Substitutions in a minibinder against a PadR family regulator

The target was a bacterial PadR family transcriptional regulator.

Target sequence: MSSKPLVAAATKPLVLAILRRGENYGYQIIQKISEISGEELSWSEPMLYPFLQRLEKDGLIRSRWKIADNKRLRRYYRLTELGLAELENERLQWFKVQAYFKALLEEARRPIATER

Starting binder sequence: QPEEEEEIADLEGYRIRVREGPGDTALVEVEDPQGRIRTYIVPFWSYDRAQNREEKEPSLEEFIEDLRRAARQ

A model of the two together, with the target as the first chain:
Amino acid sequence: MSSKPLVAAATKPLVLAILRRGENYGYQIIQKISEISGEELSWSEPMLYPFLQRLEKDGLIRSRWKIADNKRLRRYYRLTELGLAELENERLQWFKVQAYFKALLEEARRPIATER
Amino acid sequence: QPEEEEEIADLEGYRIRVREGPGDTALVEVEDPQGRIRTYIVPFWSYDRAQNREEKEPSLEEFIEDLRRAARQ
């Protein structure tokens, strides 16, 4: 079962990573994170939309109104160049932590020396 | 700030133009086949949409049907 603090810390890079794959509207983002997480993550509109507004204010994403395939008006979000750079920085930090963890686990797998 | 990109659709002889409205709204301009233009301000964002979000957002067909209904009285 995943830790809530760890998952909450991943919200920004997960949103940016979803948007790197293409433009999405809010409900679509909620659906994609639920699918990828095997329904362990359940974002709500009250949680997500203020977060998206903050990312847009920071210049990491941009939104516009579009007509979706079902003829509904949706507000689509896309990454900006700054958002893409921020995603790459987040990936690098994640990769560093993973590398530290992997090194420690491989060290732990060494045979324990026995007395002679 | 320059006007944002307009989203344009042609549905059943109506021309629909959508652009950024005040706050979280969309400005929807609907031109009927006779060239008459009506403008709507459509709110799309609400915390009250938490239950069934797909069906809370308006469809363009709903706007056209409302226009036809109004024209028939």
């Amino acid at each position: 079962m995943s830790s809530k603090p760890l998952v909450a810390a991943a919200t920004k890079p997960l949103v940016l990573a979803i948007l790197r794959r293409g433009e999405n509207y809010g409900y679509q983002i909620i659906q994609k994170i639920s699918e990828i997480s095997g329904e362990e993550l359940s974002w709500s509109e009250p949680m997500l939309y203020p977060f998206l507004q903050r990312l847009e204010k920071d210049g990491l994403i941009r939104s516009r109104w579009k007509i979706a395939d079902n003829k509904r008006l949706r507000r689509y979000y896309r990454l900006t160049e700054l958002g893409l750079a921020e995603l790459e920085n987040e990936r690098l930090q994640w990769f560093k932590v993973q590398a530290y963890f992997k090194a420690l686990l491989e060290e732990a797998r060494r045979p324990i020396a026995t007395e002679r | 700030q320059p006007e944002e990109e307009e989203e344009i659709a042609d549905l059943e002889g109506y021309r629909i133009r959508v652009r950024e409205g005040p706050g979280d709204t969309a400005l929807v301009e609907v031109e009927d086949p006779q060239g008459r233009i009506r403008t709507y301000i459509v709110p799309f964002w609400s915390y009250d949409r938490a239950q069934n979000r797909e069906e809370k957002e308006p469809s363009l067909e709903e706007f056209i049907e409302d226009l036809r209904r109004a024209a028939r009285q």

All structures and binding outcomes here were predicted by computation, and none was measured in an assay.

On a first pass, T25S/E55V was predicted to help binding greatly. Binder S25, on the third strand, kept the backbone hydrogen bond that T25 had made to target W65. E55 had only grazed target R72, and V55 held no steady contact. Elsewhere, binder W45 gained packing on target P46, and binder L60 lost its packing on target L73. These small shifts did not explain so large a gain. The variant became the current lead.

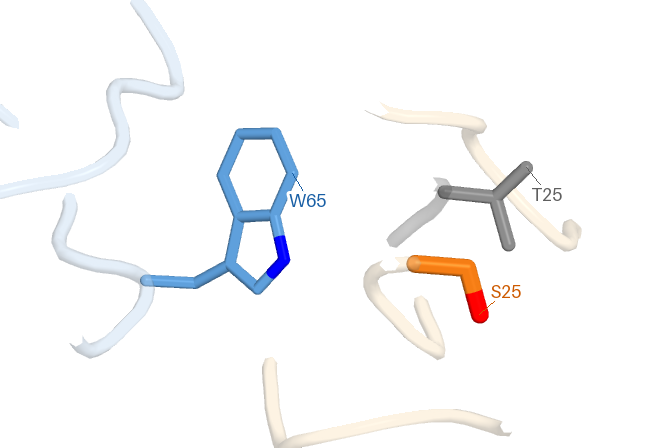
T25S beside target W65, with the old side chain in gray, the new one in orange and the target in blue. In every panel, a dashed line is a polar contact in that particular model; some don't hold up in repeat predictions, and the text doesn't count them.

The binder was next modified through V42I/W45Y, and its predicted affinity fell. On the fourth strand, V42 had packed on target L73, whereas I42 only brushed target W65. On the fifth, W45 had covered target E45, P46 and Y49, while the smaller tyrosine ring reached just Y49. Either loss of packing could have been responsible, and the current lead stayed.

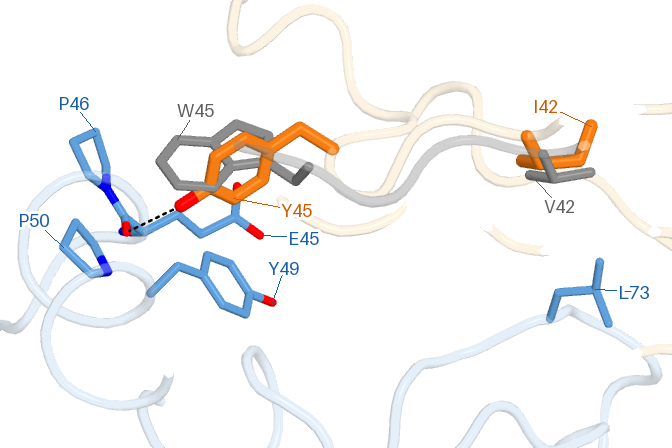
V42I and W45Y with target E45, P46, Y49, P50 and L73.

With Y47A, predicted affinity improved over the current lead. Neither residue at this fifth-strand position touched the target steadily, but binder D24 gained packing on target R75, and binder W45 on target P50. Removing the bulky ring may have let its neighbours settle against the target. Y47A was carried forward.

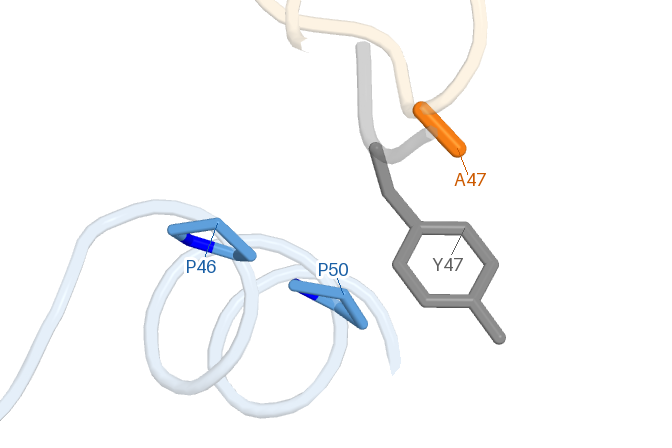
Y47A near target P46 and P50.

The A9L variant, built from the current lead, was predicted to be a much weaker binder. A9, on the first strand, had scarcely reached target I67, and leucine packed on both I67 and K71. The added contact did not explain the loss, though a larger side chain may have crowded that edge of the interface. A9 was kept.

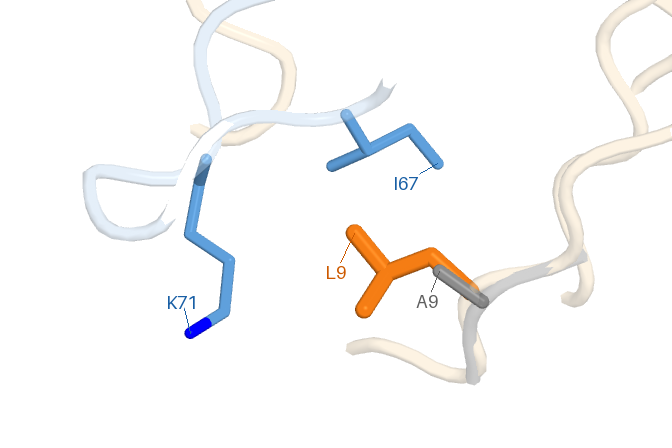
A9L with target I67 and K71.

For A26E, the binding prediction was much weaker than for the current lead. A26, on the third strand, had packed on target W65, and with glutamate no reliable pose emerged. A methyl group can sit close against an indole ring, whereas a long, charged side chain probably lacked both room and water there. The substitution was dropped.

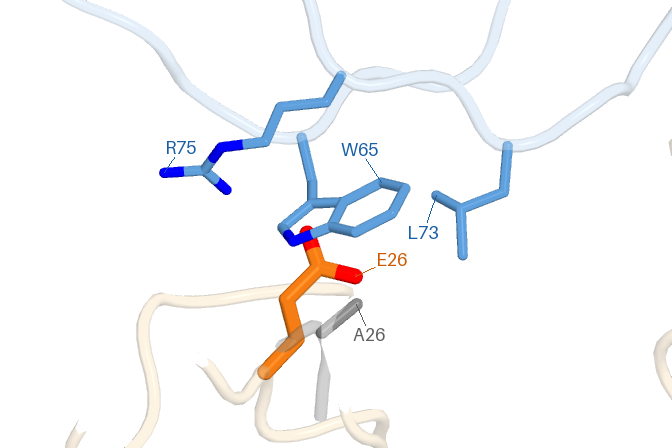
A26E laid onto the earlier pose, with target W65, L73 and R75.

I8L/E62Q seemed to hurt binding in the prediction. Both isoleucine and leucine at first-strand position 8 only grazed target I67. E62, in the binder's helix, had been in marginal contact with target R72, and Q62 had no steady partner. The contacts said little, although losing a negative charge near arginine, or a β-branched residue suited to strands, may have mattered. Neither change was kept.

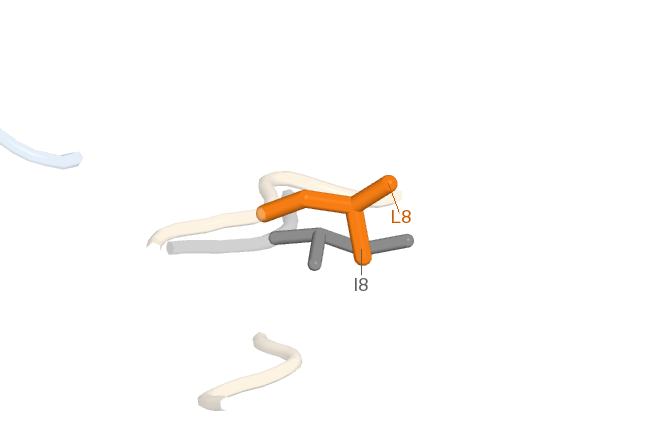
I8L, with no target residue near enough to be drawn.

When the binder was modified through E7I/S25P, its predicted affinity fell sharply. First-strand E7 had formed a salt bridge with target R64 and packed on K66 and I67, while the backbone of binder S25 had hydrogen-bonded to target W65. The variant could not be placed with confidence. Isoleucine could not supply the charge, and proline, with its constrained backbone and missing amide hydrogen, may have disturbed the strand. The current lead was unchanged.

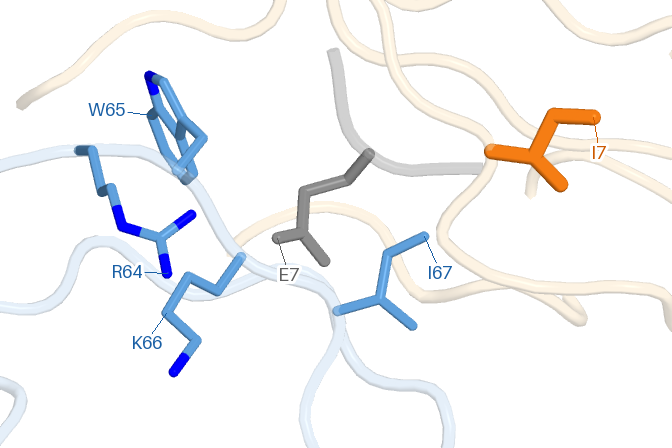
E7I laid onto the earlier pose, with target R64, W65, K66 and I67.

E20L/F44M left predicted affinity far below that of the current lead. Second-strand E20 had hydrogen-bonded to the backbone of target W65 and formed a salt bridge with R75. Binder F44, in a loop, had packed on target Y49, W65 and R75. No dependable pose remained, plausibly because leucine could make neither polar interaction and methionine lacked a flat ring. Both substitutions were discarded.

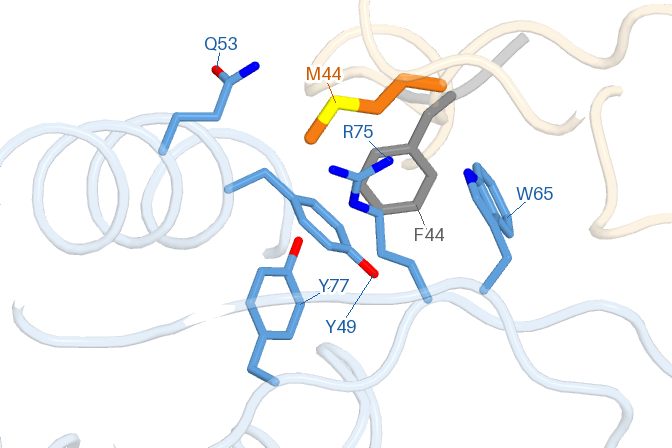
F44M with target Y49, Q53, W65, R75 and Y77.

Built from the same lead, D24K/A26L was modelled as a much weaker binder. Loop residue D24 had made backbone hydrogen bonds to target W65 and R75, and had also packed and formed a salt bridge with R75. The variant's pose was uncertain. Lysine would have put like charges together, and leucine, like glutamate before it, may have been too large where binder A26 met target W65. The pair was not kept.

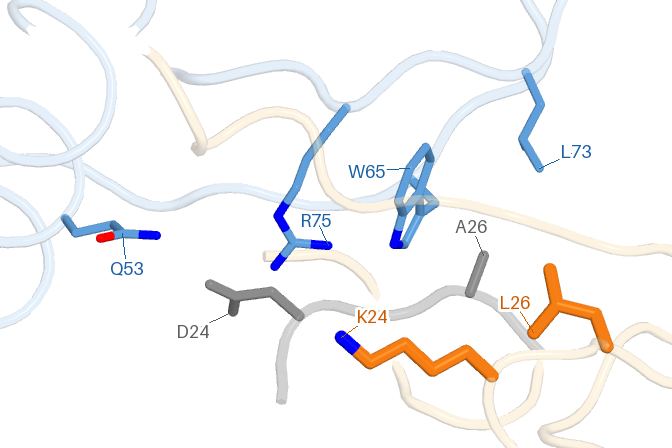
D24K and A26L laid onto the earlier pose, with target Q53, W65, L73 and R75.

The computed call for E7M/F44I was greatly weakened binding. Binder M7 packed on target W65, K66 and I67 but lacked the salt bridge to R64. Binder I44 touched the same residues as phenylalanine had, though without an aromatic face. Binder E20 lost its bond to the target W65 backbone, and binder D24 gained a hydrogen bond to target Q53 while losing packing on R75. Nonpolar contact apparently could not replace the charge, the ring or both, and the current lead stood.

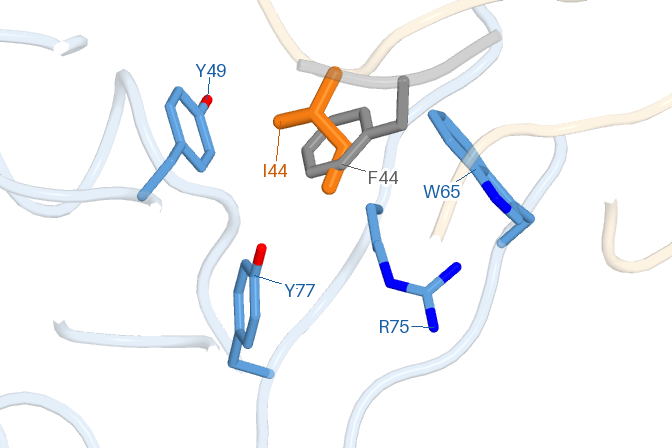
F44I with target Y49, W65, R75 and Y77.

E3D/E57L was predicted to hurt binding badly. Near the binder's N-terminus, E3 had grazed target R64, and D3 made no steady contact. Loop residue E57 had packed and formed a salt bridge with target R74 and hydrogen-bonded to the R75 backbone. Leucine gave these up, packing on target W65 and L73 and keeping the backbone bond to R72. Binder E20 and D24 also lost their hydrogen bonds to target W65, suggesting wider disruption despite some new contacts. The variant was set aside.

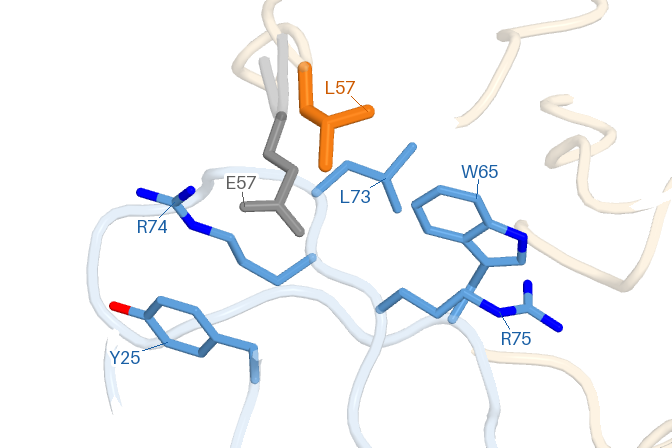
E57L with target Y25, W65, L73, R74 and R75.

With the binder modified through E20F/E57V, predicted affinity dropped steeply. The substitutions removed the carboxylates that had paired with target R75 and R74, respectively, and no credible pose was found. Nonpolar side chains probably left those arginines and the nearby target backbone without partners. Both glutamates were retained.

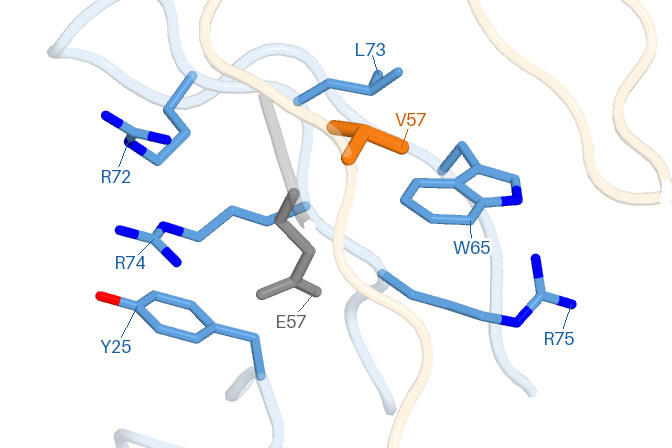
E57V laid onto the earlier pose, with target Y25, W65, R72, L73, R74 and R75.

With E3D alone, predicted affinity was about that of the current lead. The faint contact between binder E3 and target R64 vanished at no apparent cost, which pointed to E57L as the source of the loss in E3D/E57L. The current lead kept E3.

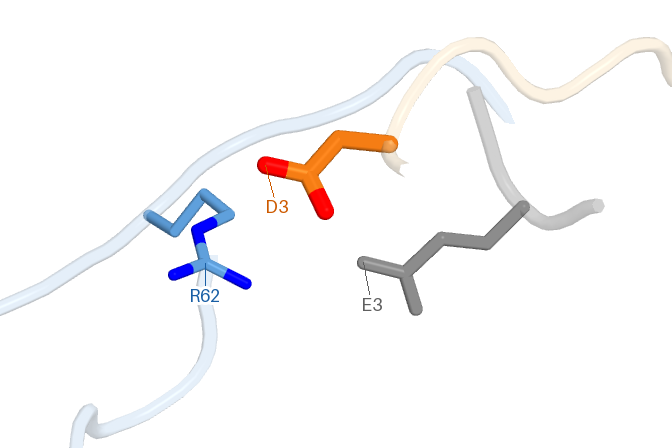
E3D near target R62, with the old binder laid onto the new pose.

The W45H/P58E variant was expected to bind far more weakly than the lead it came from. Binder W45 had packed on target P46, Y49 and P50, and loop residue P58 had shared a backbone-to-backbone hydrogen bond with target L73. Neither replacement held a steady contact. The pose shifted, and the salt bridges from binder E7 to target R64 and binder D24 to target R75 were lost. Histidine may have been too small and polar, and proline may have been holding the loop in shape. Neither substitution advanced.

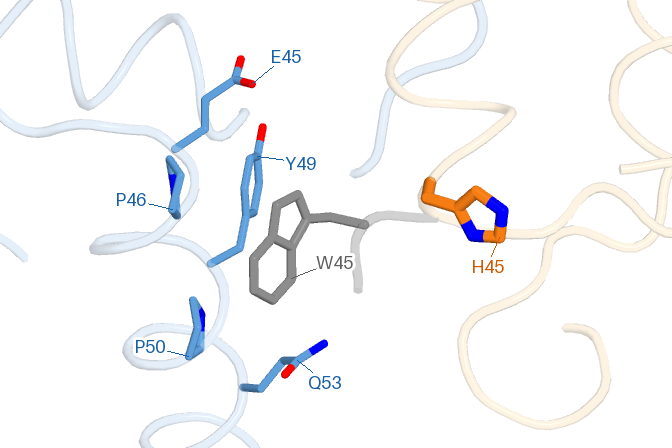
W45H with target E45, P46, Y49, P50 and Q53.

For D24L/L60I, modelled binding was much weaker. Binder L24 packed on target P50 and Q53, giving up aspartate's bonds to W65 and R75. In the binder's helix, I60 kept the backbone bond to target K71 and the packing on I67, but leaned on L73 in place of K71. Binder E7 lost its salt bridge to target R64. As with D24K, losing the acid beside target R75 was a plausible cause, though it was not isolated. The current lead remained.

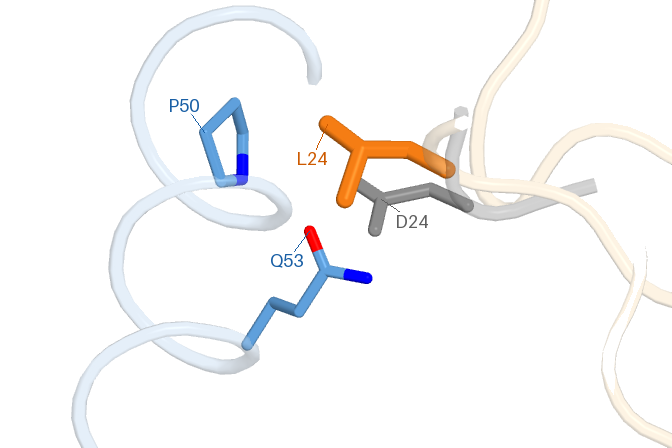
D24L with target P50 and Q53, with the old binder laid onto the new pose.

S46T/K56H was predicted to help binding. Fifth-strand position 46 had no steady target contact before or after, and in the loop H56 just reached target W65, where K56 had held no contact. Binder V55 gained packing on target Y49, while binder D24 lost packing on target R75 and binder W45 on target P50. The contacts gave no clear explanation. Threonine's preference for strands, or removal of a positive charge near a basic surface, may have helped. This variant became the current lead.

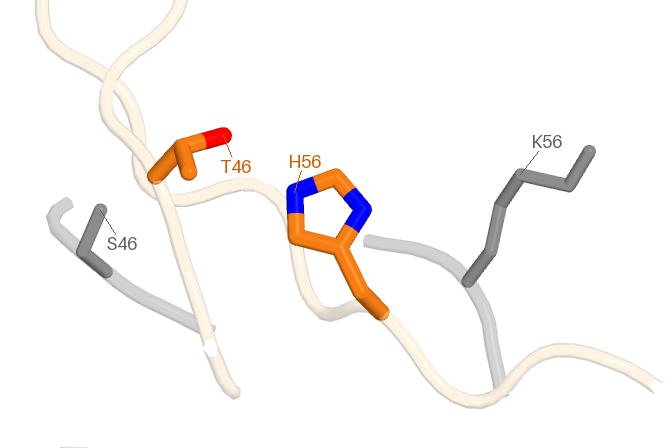
S46T and K56H, with no target residue near enough to be drawn.

The binder was then modified through G23R/W45P, and its computed affinity declined. Loop position 23 had no steady target contact with either residue. Binder W45 had packed on target Y49 and Q53, whereas P45 lay against Y49, W65 and R75, and binder F44 lost its packing on Y49 and W65. Proline appeared to have rearranged this patch at the phenylalanine's expense, though losing glycine's flexibility could also have contributed. The pair was dropped.

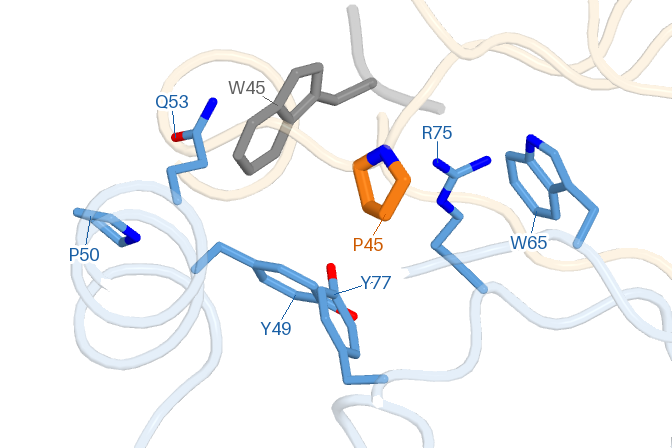
W45P with target Y49, P50, Q53, W65, R75 and Y77.

Under E7M/E20R, predicted affinity was greatly diminished against the current lead. Binder M7 kept only the packing on target K66, losing the R64 salt bridge and the contacts with I67. Binder R20 found a salt bridge to target E56 and hydrogen bonds to S63, but lost the bond to the W65 backbone and brought a positive charge close to R75. The new polar contacts apparently did not make up for the missing acids, and the variant was not adopted.

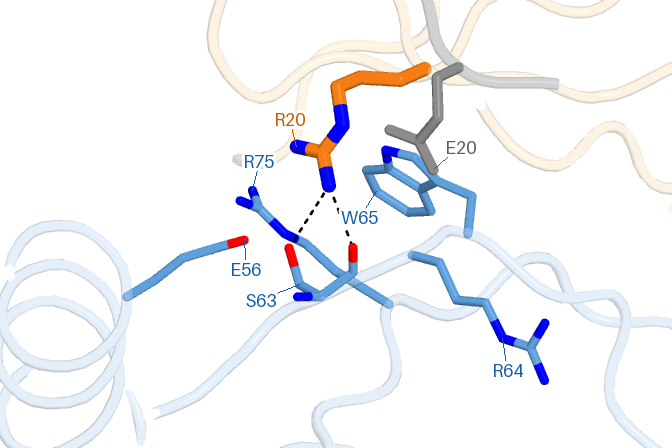
E20R with target E56, S63, R64, W65 and R75.

The best design overall carried T25S/S46T/Y47A/E55V/K56H. It was predicted to bind far better than the starting design, with a confidently modelled interface.

Final binder sequence: QPEEEEEIADLEGYRIRVREGPGDSALVEVEDPQGRIRTYIVPFWTADRAQNREVHEPSLEEFIEDLRRAARQ

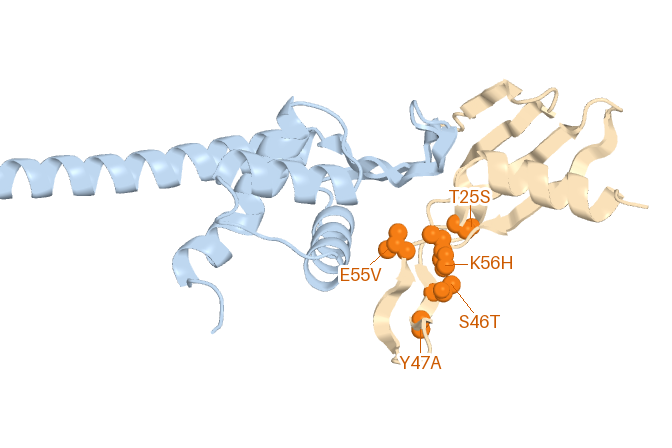
The final complex, with the target in pale blue, the binder in pale orange and the side chains changed from the start as orange spheres.

Overall, the predictions favored acidic side chains facing the target's basic strands: binder E7 at target R64, supported by E5; binder E20 and D24 at target R75; and binder E57 at target R74. Every variant that made position 7, 20, 24 or 57 nonpolar or positive was predicted to bind much more weakly, although each carried a second substitution. The favored designs also kept backbone hydrogen bonds from binder D24 and S25 to target W65, and from binder E57, P58 and L60 to target R72, L73 and K71, respectively.

For packing, the predictions favored a small residue at binder position 26 against target W65, phenylalanine at 44 against target Y49, W65 and R75, and tryptophan at 45 against target Y49. Binder V18 and L60 supplied aliphatic contact around target I67. The models argued against extra bulk at binder positions 9 and 26 and, less cleanly, against proline at 25 or 45 or its removal from 58. The predicted gains came from changes at the margins of the interface that left its charge pairs and aromatic residues in place.